# Tuning a nanobody against a Bacillus putative quinol monooxygenase

The target is a putative quinol monooxygenase from Bacillus, possibly a single domain of it. The site combines an exposed strand with neighbouring helices and loops. All structures and binding effects described here come from computation, not from laboratory measurement.

Target sequence: MIIIHAIFQVDPAKKQSFLEEIQPLLHGSREESGNVSYDLYKDTEKENVYTMVEVWKDGEAVASHNTSEHFTSFVRACL

Starting nanobody: DVQLQASGGGSVQAGGSLRLSCVASQNVPLDHEAGWYRQVPGSQRERVALITRLFTEYAGSVEGRFTISRDNAKNSIYLQMNNLKPEDSAVYYCRAYYRRFYWGQGTQVTVSS

Co-folded model of the target and the binder:
Amino acid sequence: MIIIHAIFQVDPAKKQSFLEEIQPLLHGSREESGNVSYDLYKDTEKENVYTMVEVWKDGEAVASHNTSEHFTSFVRACL
Amino acid sequence: DVQLQASGGGSVQAGGSLRLSCVASQNVPLDHEAGWYRQVPGSQRERVALITRLFTEYAGSVEGRFTISRDNAKNSIYLQMNNLKPEDSAVYYCRAYYRRFYWGQGTQVTVSS
């Protein structure tokens, strides 16, 4: 079991776009067979910081996630 | 030829610093999405840091110690790696998006205790 914390430092001017674009990523990630959980949290003290807390079955699940359509689509949408 | 070139790896003692560089050819602008990944033998590549137009993202294990930055004039991204630990030892790869994803060749980072 692999637990990952991904820390996002979001441009204040782009926060709404970030929150809109991340929704398909959340849904797609939770549908992966190797995903145990995938949840986005807001930092209560840092206005523009979010943490994704991810739990995966193994390293292959993590590697598959990093090449998935929902992850690559999220990155492209943030271009 | 090679579209992305990563460099700056080396050997350093724990607590030390290194700065990785990734330069892209002109036909792969680094002004949209780029990032750093690392791989330990026998394991999958893991995302270390990502820079986009909306955010920077760090793996929790490196947050506060590593800083990704971009220099559009030099078509380059960097990874400043401070307070290095033995568990940071890996081959580091840069990746960028321009119409498709491109990977650089790896640069070895070795941190000894």
């Amino acid at each position: 079991m692999i637990i990952i914390h991904a820390i996002f430092q979001v441009d204040p001017a782009k926060k709404q776009s970030f929150l809109e674009e991340i929704q398909p990523l959340l849904h797609g990630s939770r549908e992966e067979s190797g995903n145990v959980s995938y949840d986005l949290y807001k930092d209560t003290e840092k206005e523009n910081v979010y943490t994704m807390v991810e739990v995966w079955k193994d390293g292959e699940a993590v590697a598959s996630h990093n090449t998935s359509e929902h992850f690559t689509s999220f990155v492209r949408a943030c271009l | 030829d090679v579209q992305l070139q990563a460099s700056g790896g080396g050997s350093v003692q724990a607590g030390g610093s290194l700065r990785l560089s990734c330069v892209a050819s002109q036909n792969v602008p680094l002004d949209h999405e780029a990032g750093w990944y690392r791989q330990v033998p026998g394991s999958q590549r893991e995302r270390v840091a990502l820079i986009t137009r909306l955010f920077t993202e760090y793996a929790g294990s490196v947050e506060g110690r590593f800083t990704i930055s971009r220099d559009n004039a030099k078509n380059s991204i960097y990874l400043q790696m401070n307070n290095l630990k033995p568990e940071d030892s890996a081959v580091y790869y840069c990746r960028a998006y321009y119409r498709r994803f491109y990977w650089g060749q790896g640069t070895q980072v070795t941190v000894s205790s």

Residues are numbered sequentially along each chain, without an antibody numbering scheme. The nanobody's CDR2 loop and adjoining framework run alongside the target strand, pairing backbones with its H5, I7 and Q9, and with D11 just beyond. CDR1 and CDR3 meet the target's last helix and terminal L79.

Each trial mutates the reference, meaning the best design so far, which at first is the starting nanobody.

## Trial 1: T56L/Y58S

With T56L/Y58S in CDR2, predicted binding is weaker. In the reference, T56 pairs with the backbone of target Q9, while Y58 pairs with target I7 and rests against Q9. The variant has no reliable pose. Losing the ring at 58 could be the cost, but this trial cannot separate the mutations.

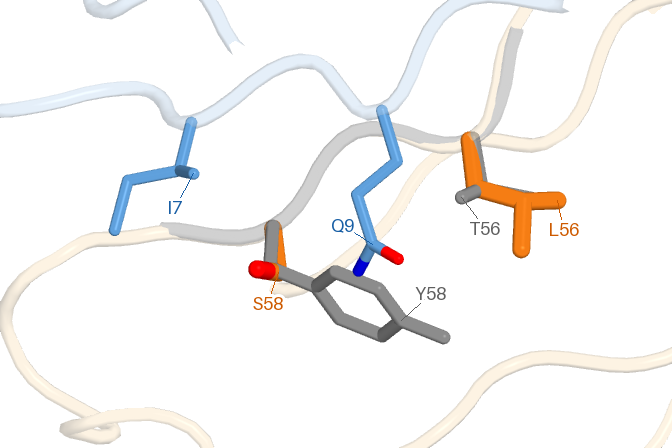
T56L/Y58S near target I7 and Q9, with old side chains in gray, new ones in orange and target residues in blue. Throughout, dashed lines are the polar contacts of just the one model drawn; the text counts only contacts that most of the models share.

## Trial 2: F55I

F55I sends computed binding sharply down. F55, in CDR2, nestles among target F8, V10, F18, F74 and C78, a hydrophobic pocket between strand and helices. The variant cannot be placed with confidence. Isoleucine is also hydrophobic, but is probably too short and the wrong shape to replace a flat ring.

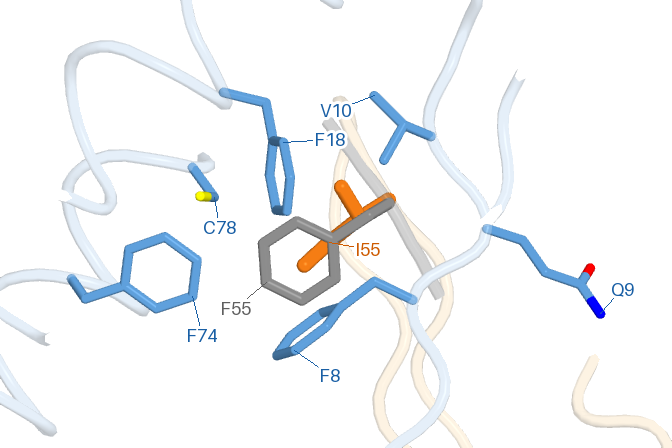
F55I among target F8, V10, F18, F74 and C78.

## Trial 3: P29K

Predicted affinity decreases with P29K. This CDR1 proline has no lasting contact with the target, and the variant's pose is uncertain, so contacts do not explain the result. Proline's rigidity may help shape the loop.

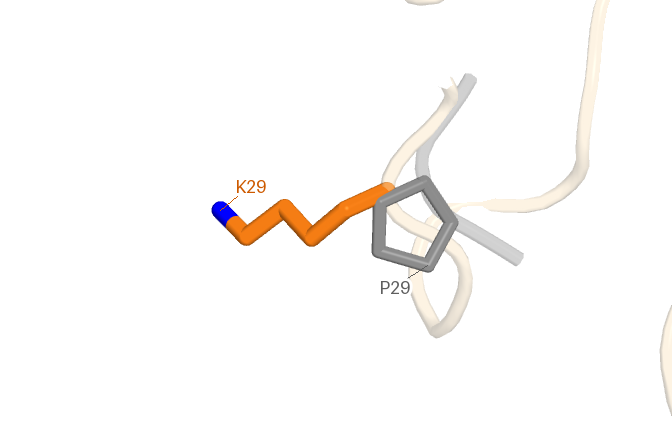
P29K laid onto the reference pose, with no target residue near enough to draw.

## Trial 4: T56L/E57Y

T56L/E57Y makes predicted binding much stronger, and this design becomes the reference. L56 keeps the backbone hydrogen bond to target Q9, and Y57 lies against target A6 and F8, as glutamate did. An aromatic ring plausibly suits that nonpolar patch better than a charge, though leucine may contribute too.

Elsewhere, binder R53 gains a backbone bond to target C78, and binder F101 shifts from target T72 to L79. Binder E33 and Y97 lose touch with target V75 and R76, respectively.

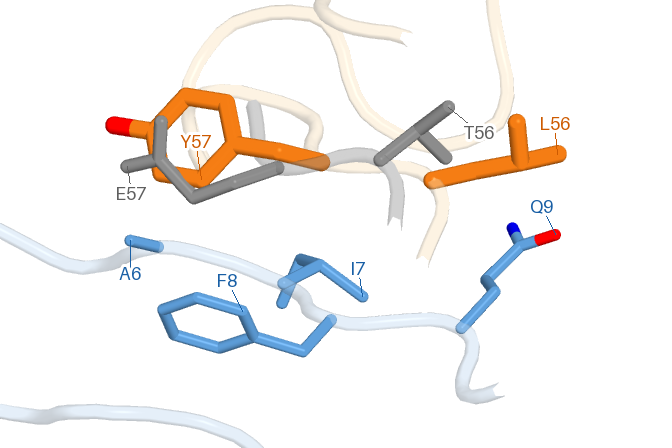
T56L/E57Y along target A6, I7, F8 and Q9.

## Trial 5: T52M/F55L

Computed binding goes far down with T52M/F55L in CDR2. M52 touches target C78, as threonine did. L55 still reaches target F8, V10 and F18 but misses F74 and C78, and binder F101 leaves target L79. A partly filled pocket is a likely cause, although the longer side chain at 52 may also matter.

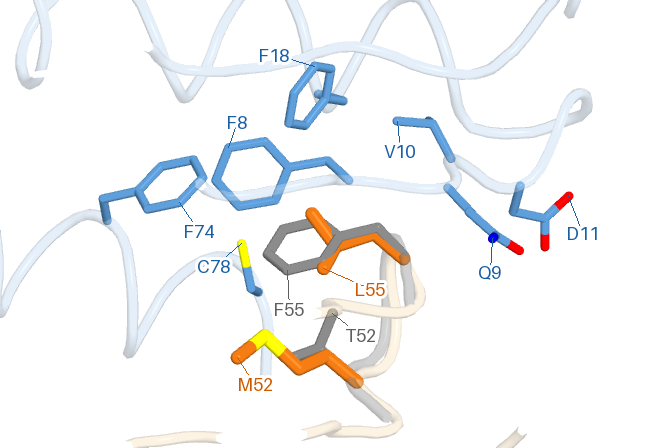
T52M/F55L with target F8, V10, F18, F74 and C78.

## Trial 6: E33Q/L56K

E33Q/L56K brings a large decrease in predicted affinity. Q33 in CDR1 still meets target L79, and K56 still pairs with target Q9. The losses lie elsewhere: binder R53's backbone bond to target C78, and binder F101's contact with L79. Both mutations make the nanobody more positive, but their own contacts do not reveal which is costly.

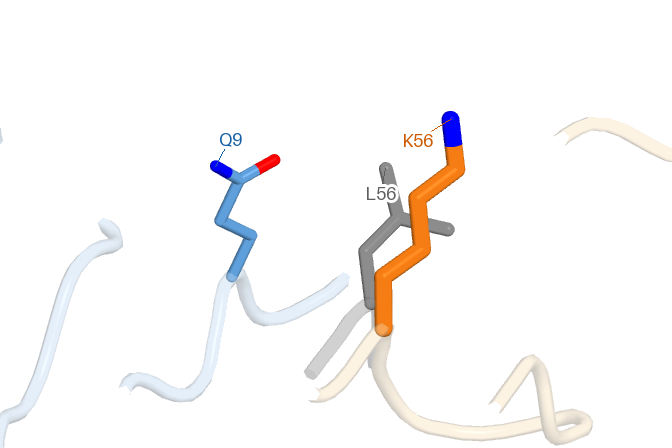
L56K beside target Q9.

## Trial 7: H32G/Y57F

Predicted affinity increases with H32G/Y57F, and both mutations carry forward. G32 in CDR1 gives up histidine's contact with target L79, while F57 stays against target A6 and F8. That nonpolar patch may have no use for tyrosine's hydroxyl, or glycine may let CDR1 settle more comfortably. No new contact accounts for the gain.

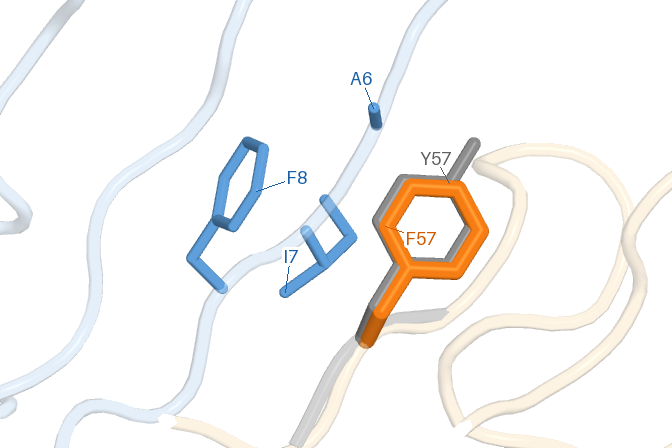
Y57F next to target A6, I7 and F8.

## Trial 8: F55L/L56F

After F55L/L56F, predicted binding is much weaker. The reference fills the target pocket with F55 and pairs L56 with target Q9, whereas the variant finds no dependable pose. The result fits a need for the ring at 55, and an extra ring next door does not appear to compensate.

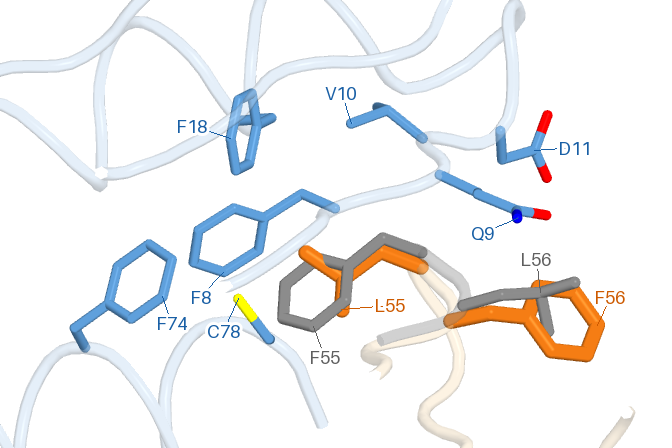
F55L/L56F with target F8, Q9, V10, F18, F74 and C78.

## Trial 9: Y58F/Y97L

Y58F/Y97L takes computed binding steeply down. F58 retains the backbone bond to target I7 and the contact with Q9, and L97 in CDR3 still touches target L79. These unchanged partners leave the drop unexplained. The hydroxyl at 58, the tyrosine at 97, or both may be important.

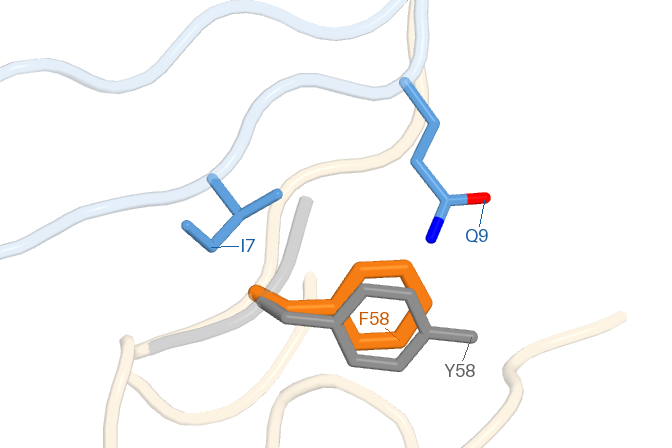
Y58F alongside target I7 and Q9.

## Trial 10: T52F/Y58M

Predicted affinity decreases greatly with T52F/Y58M. In the reference, T52 only grazes target C78, and Y58 lies along target I7 and Q9. No trustworthy pose emerges for the variant. Phenylalanine may crowd position 52, or flexible methionine may be a poor substitute for the ring at 58.

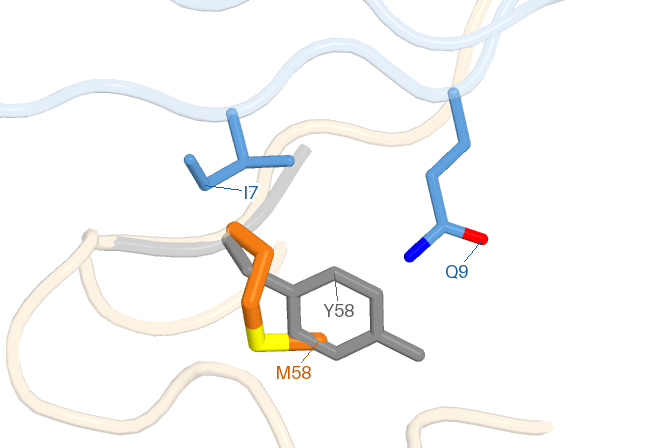
Y58M near target I7 and Q9.

## Trial 11: E33Y

With E33Y, computed binding goes up, giving a new reference. Glutamate touched target L79, whereas tyrosine rests on V75 in the target's last helix. CDR3 joins in: binder Y97 gains target V75 and R76, and binder F101 also reaches V75. As the only mutation, E33Y earns the credit, probably because it helps gather an aromatic cluster around the hydrophobic valine.

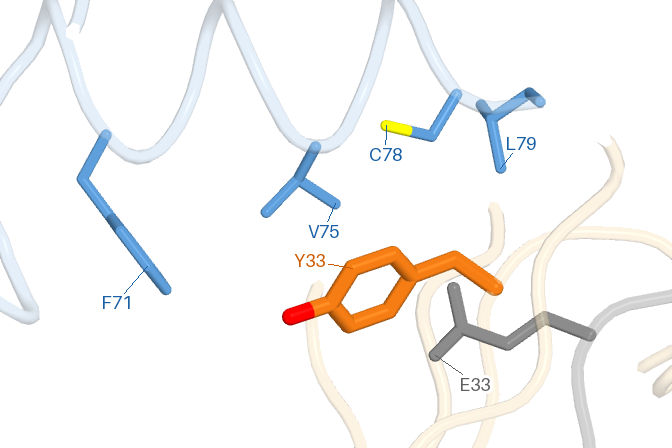
E33Y with target F71, V75, C78 and L79.

## Trial 12: Y33G/L54V

Y33G/L54V leaves predicted binding weaker. G33 merely brushes target L79, and neither it nor binder F101 holds on to target V75. In CDR2, V54 keeps leucine's backbone bond to target D11 and its contacts with K14 and C78, adding F18. Binder Q44 and L50 pick up target A63 and F71, respectively, but these additions seem not to repay the thinner packing around V75.

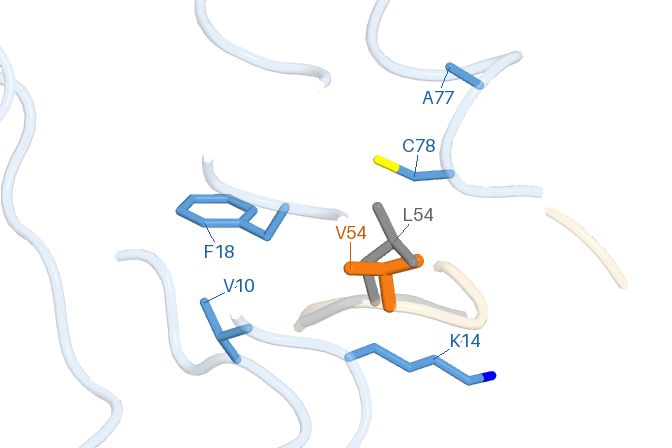
L54V among target V10, K14, F18, A77 and C78.

## Trial 13: L56S/F57Y

Computed binding is about the same with L56S/F57Y, so the reference stays. S56 preserves the backbone bond to target Q9, and Y57 covers target A6 and F8 as before. Unless the mutations offset each other, position 56 does not need a hydrophobic side chain, and either ring serves at 57.

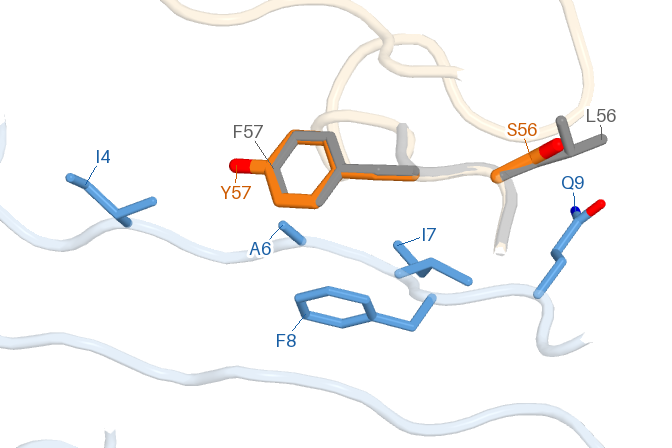
L56S/F57Y along target I4, A6, I7, F8 and Q9.

## Trial 14: Y33F/L56P

Y33F/L56P makes predicted binding far weaker. The reference sets Y33 on target V75 and pairs L56 with target Q9, but the variant's placement is unresolved. Proline is the likelier culprit, since it lacks the backbone NH used in strand pairing. The effect of removing the hydroxyl at 33 is not isolated.

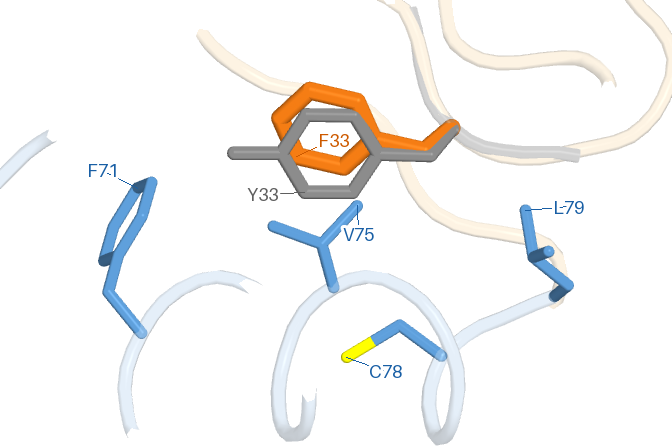
Y33F laid onto the reference pose, near target F71, V75, C78 and L79.

## Trial 15: L56I

Under L56I, predicted affinity decreases. Both residues make the same backbone bond to target Q9, so the contacts offer no explanation. Isoleucine branches closer to the backbone and may fit its surroundings less well.

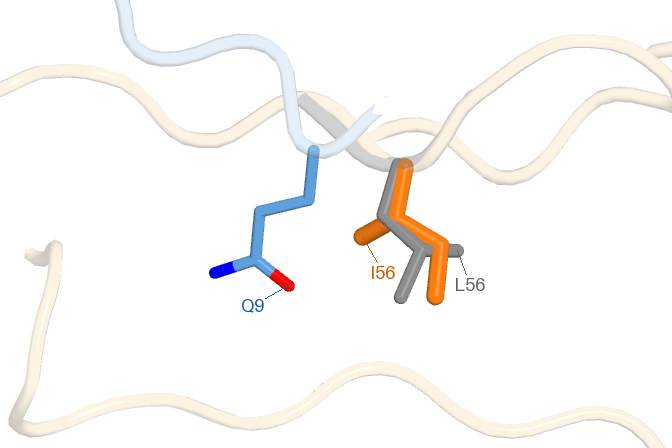
L56I beside target Q9.

## Trial 16: Y33I/F57W

Computed binding goes down a long way with Y33I/F57W. I33 keeps target V75 and adds C78 and L79, while W57 remains on target A6 and F8. However, binder framework residue R47 loses its hydrogen bond to target N66 and its contact with F71, and binder R53 loses its backbone bond to C78. Bulky tryptophan or the reshaped position 33 may nudge the nanobody out of position.

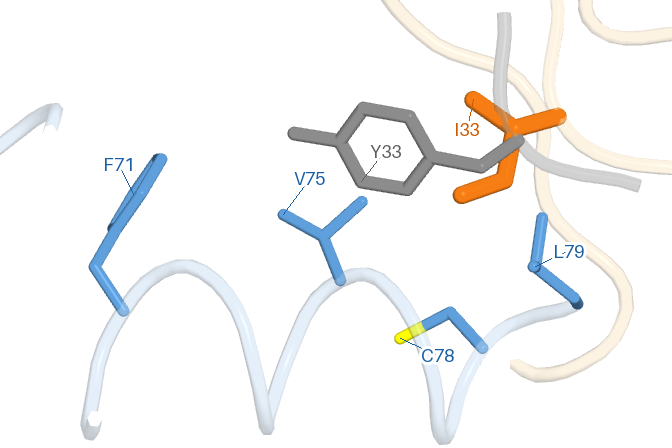
Y33I with target F71, V75, C78 and L79.

## Trial 17: Y58V

Y58V produces a large decrease in predicted affinity. Valine maintains the backbone bond to target I7 but no longer reaches Q9. This lone mutation suggests that backbone pairing is not enough here, and that tyrosine's broad side chain against Q9 matters too.

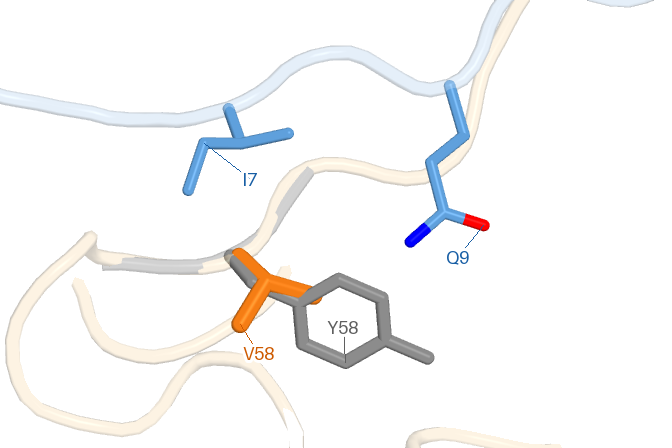
Y58V next to target I7 and Q9.

## The final design: H32G/E33Y/T56L/E57F

The best design is the reference from trial 11, which also carries the changes from trials 4 and 7. Its predicted binding is much stronger than the starting nanobody's, and its interface is modelled with confidence.

Final nanobody: DVQLQASGGGSVQAGGSLRLSCVASQNVPLDGYAGWYRQVPGSQRERVALITRLFLFYAGSVEGRFTISRDNAKNSIYLQMNNLKPEDSAVYYCRAYYRRFYWGQGTQVTVSS

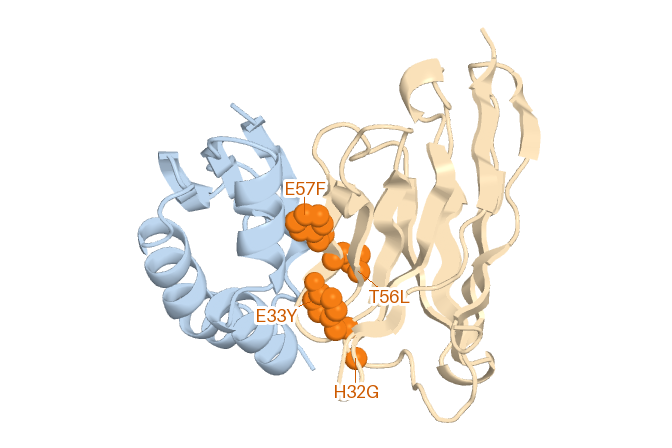
The final complex, with the target in pale blue, the nanobody in pale orange and the side chains that differ from the start as orange spheres.

## What this target wants from a binder

The predictions favor a backbone paired along the target strand, with binder positions 54, 56, 58 and 60 bonded to target D11, Q9, I7 and H5. Aromatic side chains build on that pairing: phenylalanine at 55 for the hydrophobic pocket, phenylalanine or tyrosine at 57 over target A6 and F8, and tyrosine at 58 against target Q9. Position 56 accepts leucine and apparently serine.

On the helical side, they favor tyrosine over glutamate at binder position 33, joining Y97 and F101 around target V75. Binder R47 and R53 provide supporting hydrogen bonds to target N66 and C78.

The clearest mutations to avoid are F55I and Y58V, followed by P29K and L56I, each of which weakens predicted binding alone. Leucine at 55, proline or lysine at 56, tryptophan at 57 and large residues at 52 also look unfavorable, though they appear only alongside other mutations. Overall, the predictions favor preserving the strand pairing and its well-fitted rings over simply adding contacts.